Target, a type II toxin-antitoxin system toxin of the RelE/ParE family from Fastidiosibacteraceae: MWEIKQTKEFESWYDELTEEKAIAITKKILVIEKIGNLATLKQGSKSLKKGLFELRDKEYGLRAYYCFHGAQIVLLLNGGDKNTKKQQEKDIKKARELLENIKRGYYEQAEVKQF

Starting binder, a 119-residue nanobody (VHH): QVQLVESGGGLVQAGGSLRLSCAASGYTDSILLMGWYRQAPGKERELVAGIILGRGKTYYADSVKGRFTISRDNAKNTVYLQMNSLKPEDTAVYYCAALASGLGFSDYWGQGTQVTVSS

In silico complex, binder last:
Amino acid sequence: MWEIKQTKEFESWYDELTEEKAIAITKKILVIEKIGNLATLKQGSKSLKKGLFELRDKEYGLRAYYCFHGAQIVLLLNGGDKNTKKQQEKDIKKARELLENIKRGYYEQAEVKQF
Amino acid sequence: QVQLVESGGGLVQAGGSLRLSCAASGYTDSILLMGWYRQAPGKERELVAGIILGRGKTYYADSVKGRFTISRDNAKNTVYLQMNSLKPEDTAVYYCAALASGLGFSDYWGQGTQVTVSS
């Protein structure tokens, strides 16, 4: 069982989702909670390399970006609900900035919360 | 591998209340999330309410917020939908659904229970 935490950026995005979208992406997050990075094998998750991972919901076009932190933590970094290549690249760039802050030891300053 | 049985539907006058129950059986330890959906004649099935069993976080469609409450029985794998201030537009077949972590992480559905709200 993995502990799932979220940044303020992810929380803000998630809290603006409609109920249907929130449940859809949450189902995918619950899979990661159970099996960690093995989710890349089955549930619309993939590695984007350098410690960044993408979780996709095809029904609503949602993407959530996450990383692993410490021994048992999954950290949800940010998300998007646009499927254009331009918006995906923007969302991935933001995810990498957030990941870099975590790697530089800013974890406690990143305002992470329990998901 | 998971079976869901709804109960509590029926006919009620506008402004009234009903409580739906959904009892889960089988491999119930694998259930991660349960919810209620409804489908009125000629309409698509829509989410009504959901609950994450581990966390207890709840979700509600805007059309039912403040009127419906989803809850669970701590001792059993049963969820409830308390429906208050019922309106004719709440008339539908109500389905219980569950996400389970078995092979492939599957959704399971009950048979549905009719709720009819008369004016």
């Amino acid at each position: 069982m993995w502990e799932i935490k979220q940044t303020k950026e992810f929380e803000s995005w998630y809290d603006e989702l409609t109920e249907e979208k929130a449940i859809a992406i949450t189902k995918k997050i619950l899979v990661i909670e159970k099996i960690g990075n093995l989710a890349t094998l089955k549930q619309g998750s993939k590695s984007l390399k350098k410690g960044l991972f993408e979780l996709r919901d095809k029904e609503y076009g949602l993407r959530a970006y996450y990383c692993f932190h410490g021994a048992q933590i999954v950290l949800l970094l940010n998300g998007g609900d646009k499927n254009t290549k331009k918006q995906q690249e923007k969302d991935i760039k933001k995810a990498r900035e957030l990941l870099e802050n975590i790697k530089r030891g800013y974890y406690e300053q990143a305002e992470v919360k329990q998901f | 591998q998971v079976q869901l049985v709804e109960s509590g539907g029926g006919l009620v006058q506008a402004g009234g209340s009903l409580r739906l129950s959904c009892a889960a059986s089988g491999y119930t330890d694998s259930i991660l999330l349960m919810g209620w959906y409804r489908q009125a004649p000629g309409k698509e099935r829509e989410l009504v309410a959901g609950i994450i069993l581990g966390r207890g976080k709840t979700y509600y469609a805007d059309s039912v917020k403040g009127r419906f409450t989803i809850s669970r029985d701590n001792a059993k794998n049963t969820v409830y939908l308390q429906m208050n201030s019922l309106k004719p537009e709440d008339t539908a077949v109500y389905y219980c659904a569950a996400l389970a972590s078995g092979l492939g992480f599957s959704d399971y559905w009950g048979q549905g229970t009719q709720v009819t709200v008369s004016s």

The site was a largely helical surface, with target I23, T26, L30 and V31 among charged residues such as E19, K27, E33 and K34. The binder met it with all three CDRs and part of its framework. Residues are numbered sequentially along each chain, not by an antibody scheme, and belong to the binder unless marked as the target's. Every structure and outcome here was computed, not measured. Each trial was compared with the working design, the best so far, and its mutations were kept only where stated.

Trial 1, D107E in CDR3, was predicted to be strongly deleterious. D107 had formed a salt bridge with target K27, and the variant had no reliable binding mode. Glutamate keeps the charge but adds a methylene, so the extra length may have fitted poorly.

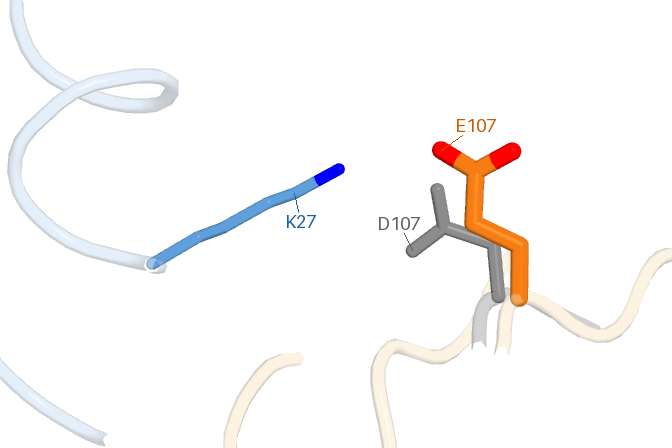
D107E laid onto the earlier pose beside target K27, with the old side chain gray, the new one orange and target residues blue. The close-ups each come from a single predicted structure, whose polar contacts are dashed; some don't hold up in repeat predictions, and the text doesn't count them.

Trial 2, K57R+S101V+F105Q+S106Y, was predicted to be beneficial and became the working design. In CDR2, K57 had only grazed target Y14, whereas R57 packed against it and formed a salt bridge with target D15. In CDR3, V101 and Y106 gained contacts with target K34 and K27, respectively, plausibly using the hydrocarbon stems of these lysines. L33 also reached target I23. These gains apparently outweighed the loss of the D107 salt bridge and of F105's packing on target V31, K34 and I35, though no single mutation could be credited.

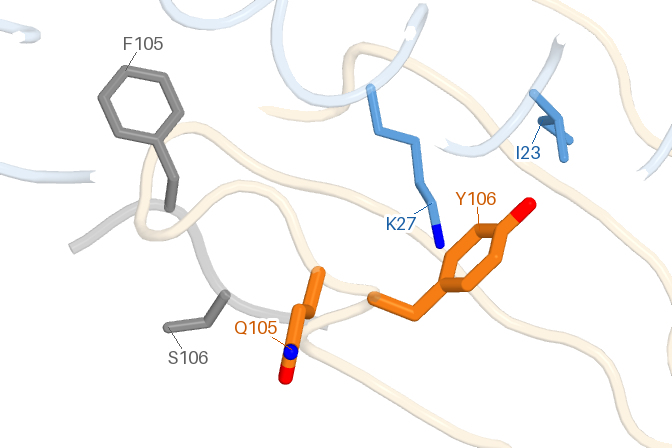
F105Q+S106Y near target I23 and K27, with the old binder laid onto the new pose.

In trial 3, L33V was expected to reduce affinity sharply. L33, in CDR1, had rested on target I23 and L30, and the valine variant could not be placed with confidence. The shorter side chain probably failed to span this hydrophobic patch.

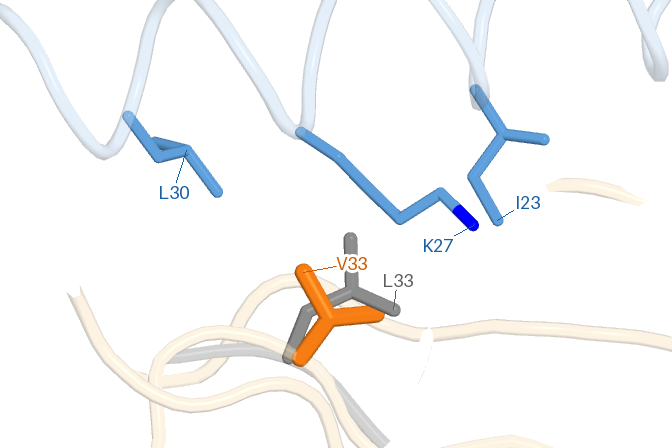
L33V laid onto the earlier pose near target I23, K27 and L30.

Trial 4, L32K+T58I+L103P+Y106T, was far inferior by the score. L32 had packed on target L30 and Y106 on target K27, while T58 and L103 were peripheral. No dependable complex emerged. A lysine near target L30 and K34 could have cost packing and added repulsion, but its effect was not isolated.

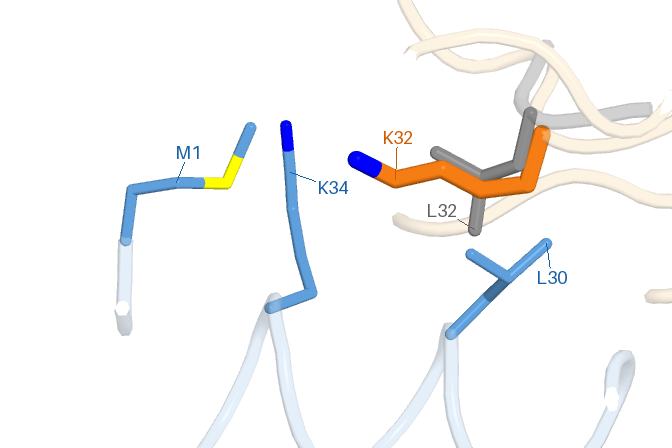
L32K laid onto the earlier pose near target M1, L30 and K34.

Y59E, in trial 5, was predicted to be very harmful. Y59 of CDR2 had hydrogen-bonded to target Y14 and T26 while lying against target A22 and I23. The variant's placement was uncertain, presumably because glutamate removed the ring and brought negative charge close to target E19.

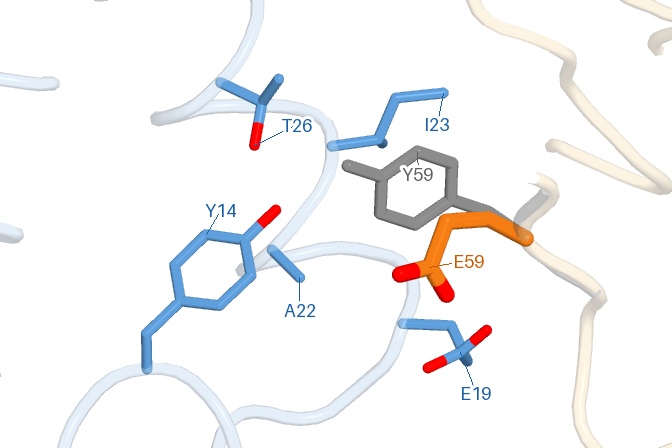
Y59E laid onto the earlier pose among target Y14, E19, A22, I23 and T26.

Trial 6, L33F+L99I, was markedly inferior by the score. F33 kept the contact with target I23 but lost target L30, and framework K65 no longer packed on target E19. I99 in CDR3 met target K27 as leucine had. The contacts suggested a poor fit for the ring at 33, although L99I may have contributed.

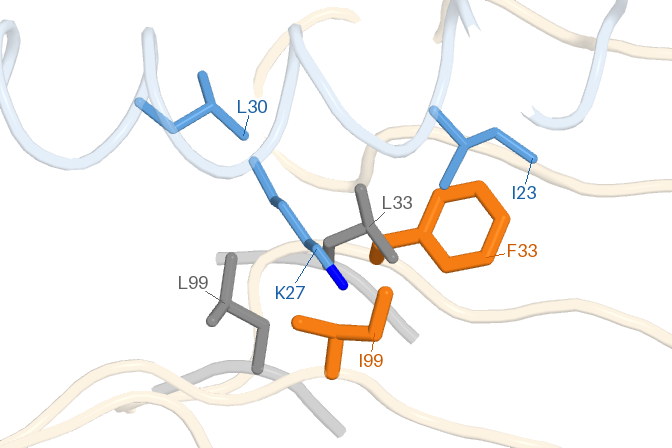
L33F+L99I near target I23, K27 and L30.

For trial 7, Y59R, a large drop in affinity was predicted. No credible pose replaced the one in which tyrosine linked target Y14 and T26. Arginine can donate hydrogen bonds and might suit the nearby acidic residues, but it probably could not reproduce the rigid ring's fit.

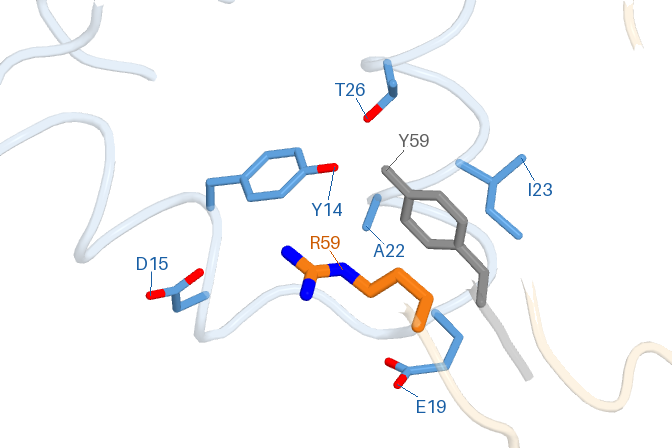
Y59R among target Y14, D15, E19, A22, I23 and T26.

Trial 8, L99D+V101A+G104Q+Y106F, was predicted to be highly deleterious. L99 and Y106 had flanked target K27, V101 had touched target K34, and G104 had lain at the edge of the interface. The variant lacked a well-defined pose. Reduced hydrophobic surface or a side chain crowding position 104 could have been responsible.

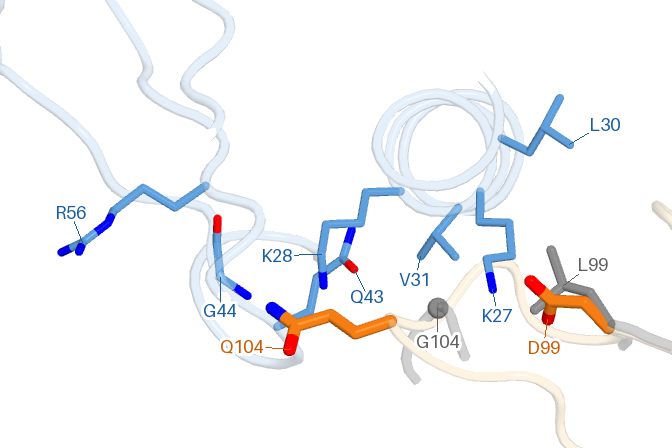
L99D+G104Q laid onto the earlier pose near target K27, L30, V31 and Q43.

In trial 9, Y59L+V101H+G102A+L103R scored as far inferior. Leucine could not supply Y59's hydrogen bonds, and histidine replaced the valine against target K34, while G102 and L103 had made only faint contacts. With four mutations and no trustworthy pose, the cause remained open.

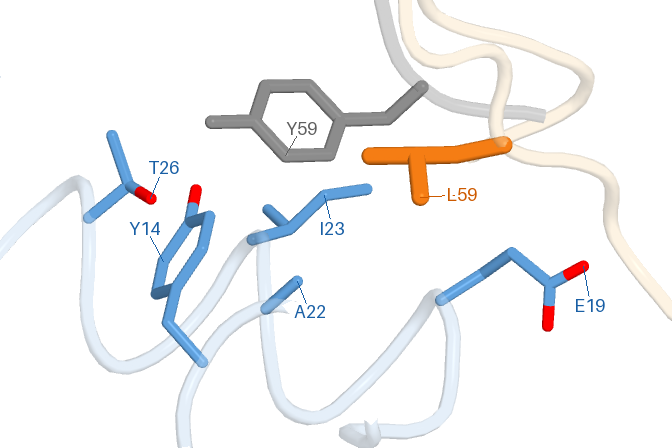
Y59L among target Y14, E19, A22, I23 and T26.

Trial 10, L33I+Y106W, was expected to reduce affinity. W106 extended the packing of tyrosine from target K27 to target I23, but I33 only brushed target I23 and L30, where leucine had packed. Branching close to the backbone, shared with valine, may have been a poor shape for position 33.

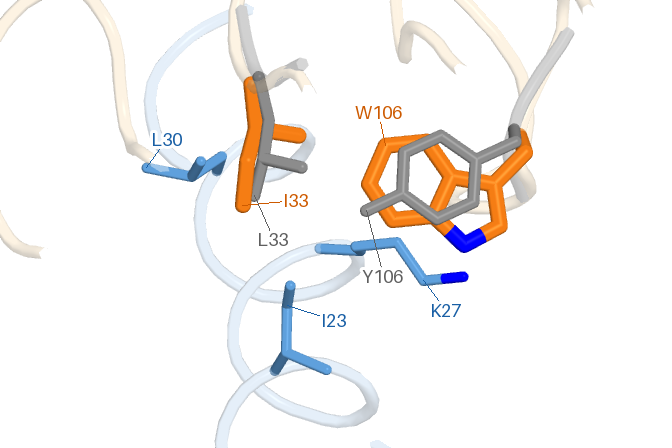
L33I+Y106W near target I23, K27 and L30.

Trial 11, T58K+G104D, was predicted to be helpful, and both mutations entered the working design. K58, like threonine, made only marginal contact with target E19. G104 had skimmed target K27, K28, V31 and Q43, whereas D104 lay loosely by target K42. L99 gained packing on target L30. Each new charge sat near an opposite one, suggesting electrostatic attraction, though neither formed a salt bridge in this model.

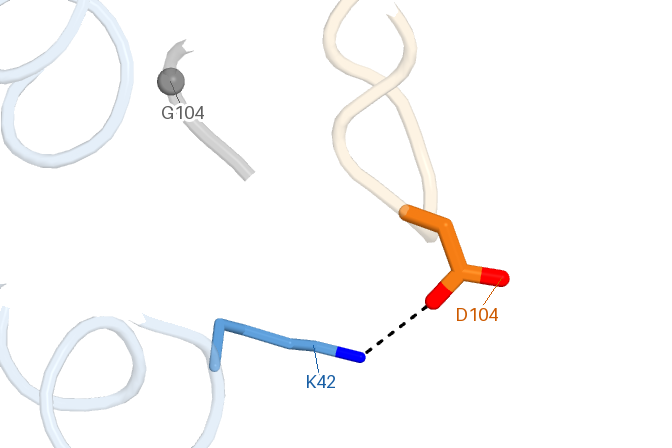
G104D beside target K42, with the old binder laid onto the new pose.

L32I+L103I, in trial 12, was predicted to be strongly harmful. Position 32 still packed on target L30, and the backbone at 103 kept the hydrogen bond to target K42 present in the working design. Only L99's packing on target L30 disappeared, so the contacts did not explain so large a decline.

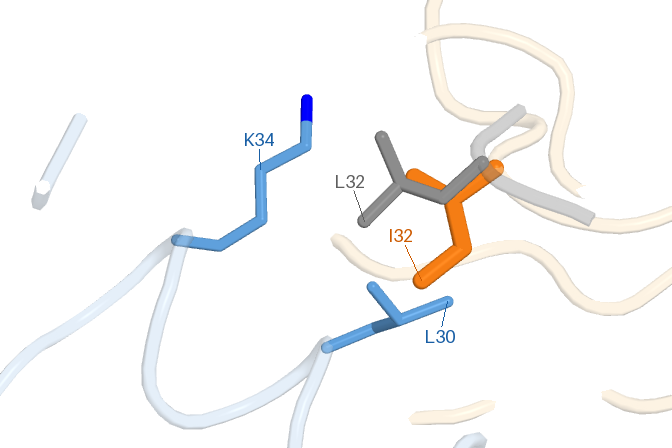
L32I near target L30 and K34.

Trial 13, Y59S, was expected to reduce affinity greatly. Serine retained a hydroxyl, but the complex was no longer modelled reliably. Without the ring, that hydroxyl probably could not reach target Y14 and T26, and little remained to cover target A22 and I23.

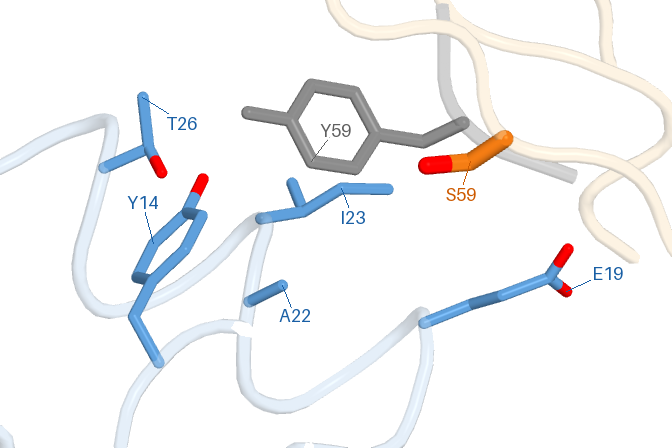
Y59S among target Y14, E19, A22, I23 and T26.

Trial 14, G50F+R55L+Y59V+V101W, proved far inferior by the score. R55 in CDR2 had formed a salt bridge with target E33, and had both packed on target F115 and hydrogen-bonded to its backbone. Leucine and valine could not provide the polar contacts of R55 and Y59, while large rings went in near target I23 and K34. Any of these changes might have explained the unresolved pose.

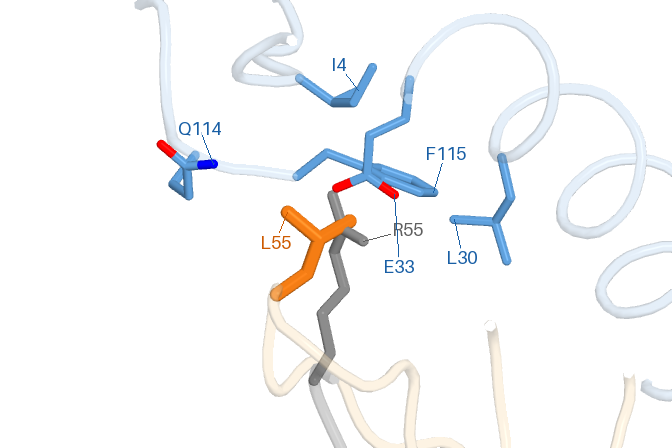
R55L near target I4, L30, E33, Q114 and F115.

In trial 15, K58L+Y59R was predicted to be severely deleterious. The pair removed a lysine near target E19 along with the tyrosine's hydrogen bonds and packing, and left no convincing pose. Y59R alone had behaved similarly, so little could be inferred about K58L.

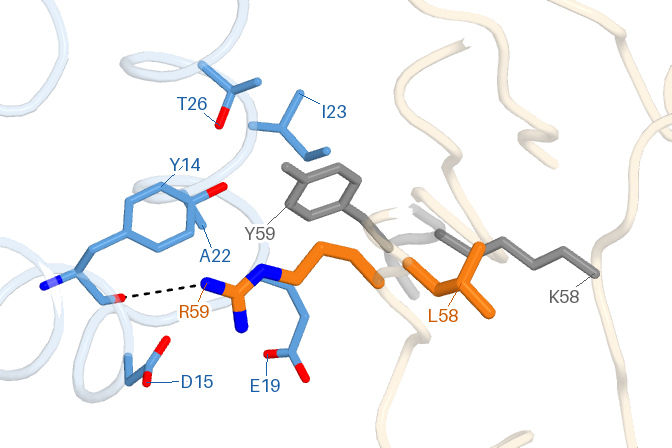
K58L+Y59R near target Y14, D15, E19, I23 and T26.

Trial 16, V101G, was expected to reduce affinity substantially. Glycine lost valine's contact with target K34. L33 also released target I23, L99 released target L30, and Y59 lost its hydrogen bond to target T26. These wider losses suggested that a side chain at 101 helped to steady CDR3 and seat the binder.

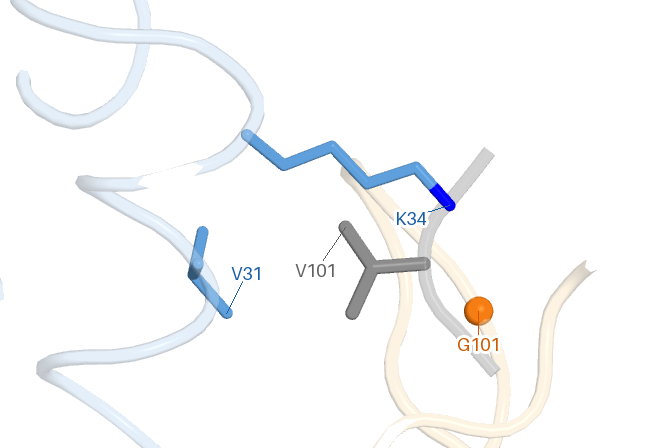
V101G near target V31 and K34.

Trial 17, Q105P, was expected to enhance affinity and was kept. Q105 had by then come to rest on target V31. Proline preserved that contact and added target K42, although L99 lost target L30. Its ring may have stiffened CDR3 in a suitable conformation while offering a compact nonpolar surface.

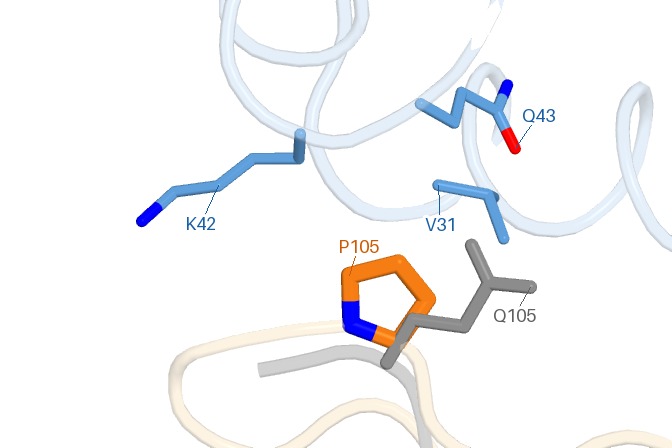
Q105P near target V31, K42 and Q43.

The best design overall, far superior to the start by the score, was K57R+T58K+S101V+G104D+Q105P+S106Y, with position 105 originally phenylalanine: QVQLVESGGGLVQAGGSLRLSCAASGYTDSILLMGWYRQAPGKERELVAGIILGRGRKYYADSVKGRFTISRDNAKNTVYLQMNSLKPEDTAVYYCAALAVGLDPYDYWGQGTQVTVSS

Its interface was predicted with confidence. D104 and D107 formed salt bridges with target K42 and K27, respectively. R57 still packed on target Y14, but its bridge to target D15 and the packing of Y106 did not persist.

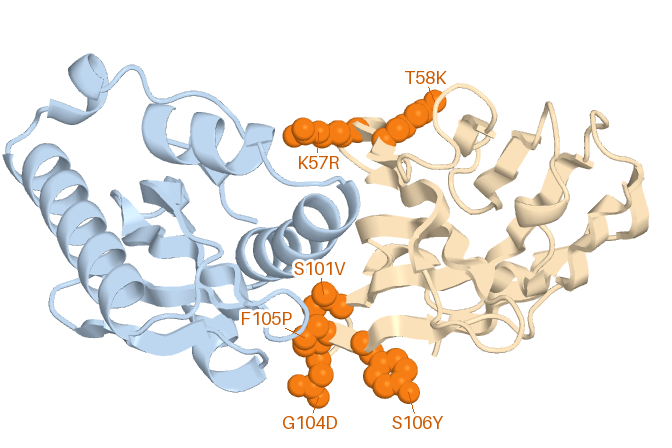
The final complex, with the target pale blue, the binder pale orange and side chains that differ from the start as orange spheres.

The predictions favored tyrosine at 59, packing on target A22 and I23 and hydrogen-bonding to target Y14 and T26. They also favored leucines at 32 and 33, which joined L47 and I52 in covering the surface around target I23 and L30. CDR3 was best served by valine at 101 against target K34 and proline at 105 against target V31. Complementary charges ringed this core, with R55 facing target E33 and aspartates at 104 and 107 facing target lysines, though the roles of R55 and D104 were not tested singly. The changes to avoid, according to the predictions, were replacing Y59, reshaping L33, removing the side chain at 101 and lengthening D107. Even conservative exchanges among hydrophobic residues were poorly tolerated, suggesting that this surface demanded shape as well as chemistry.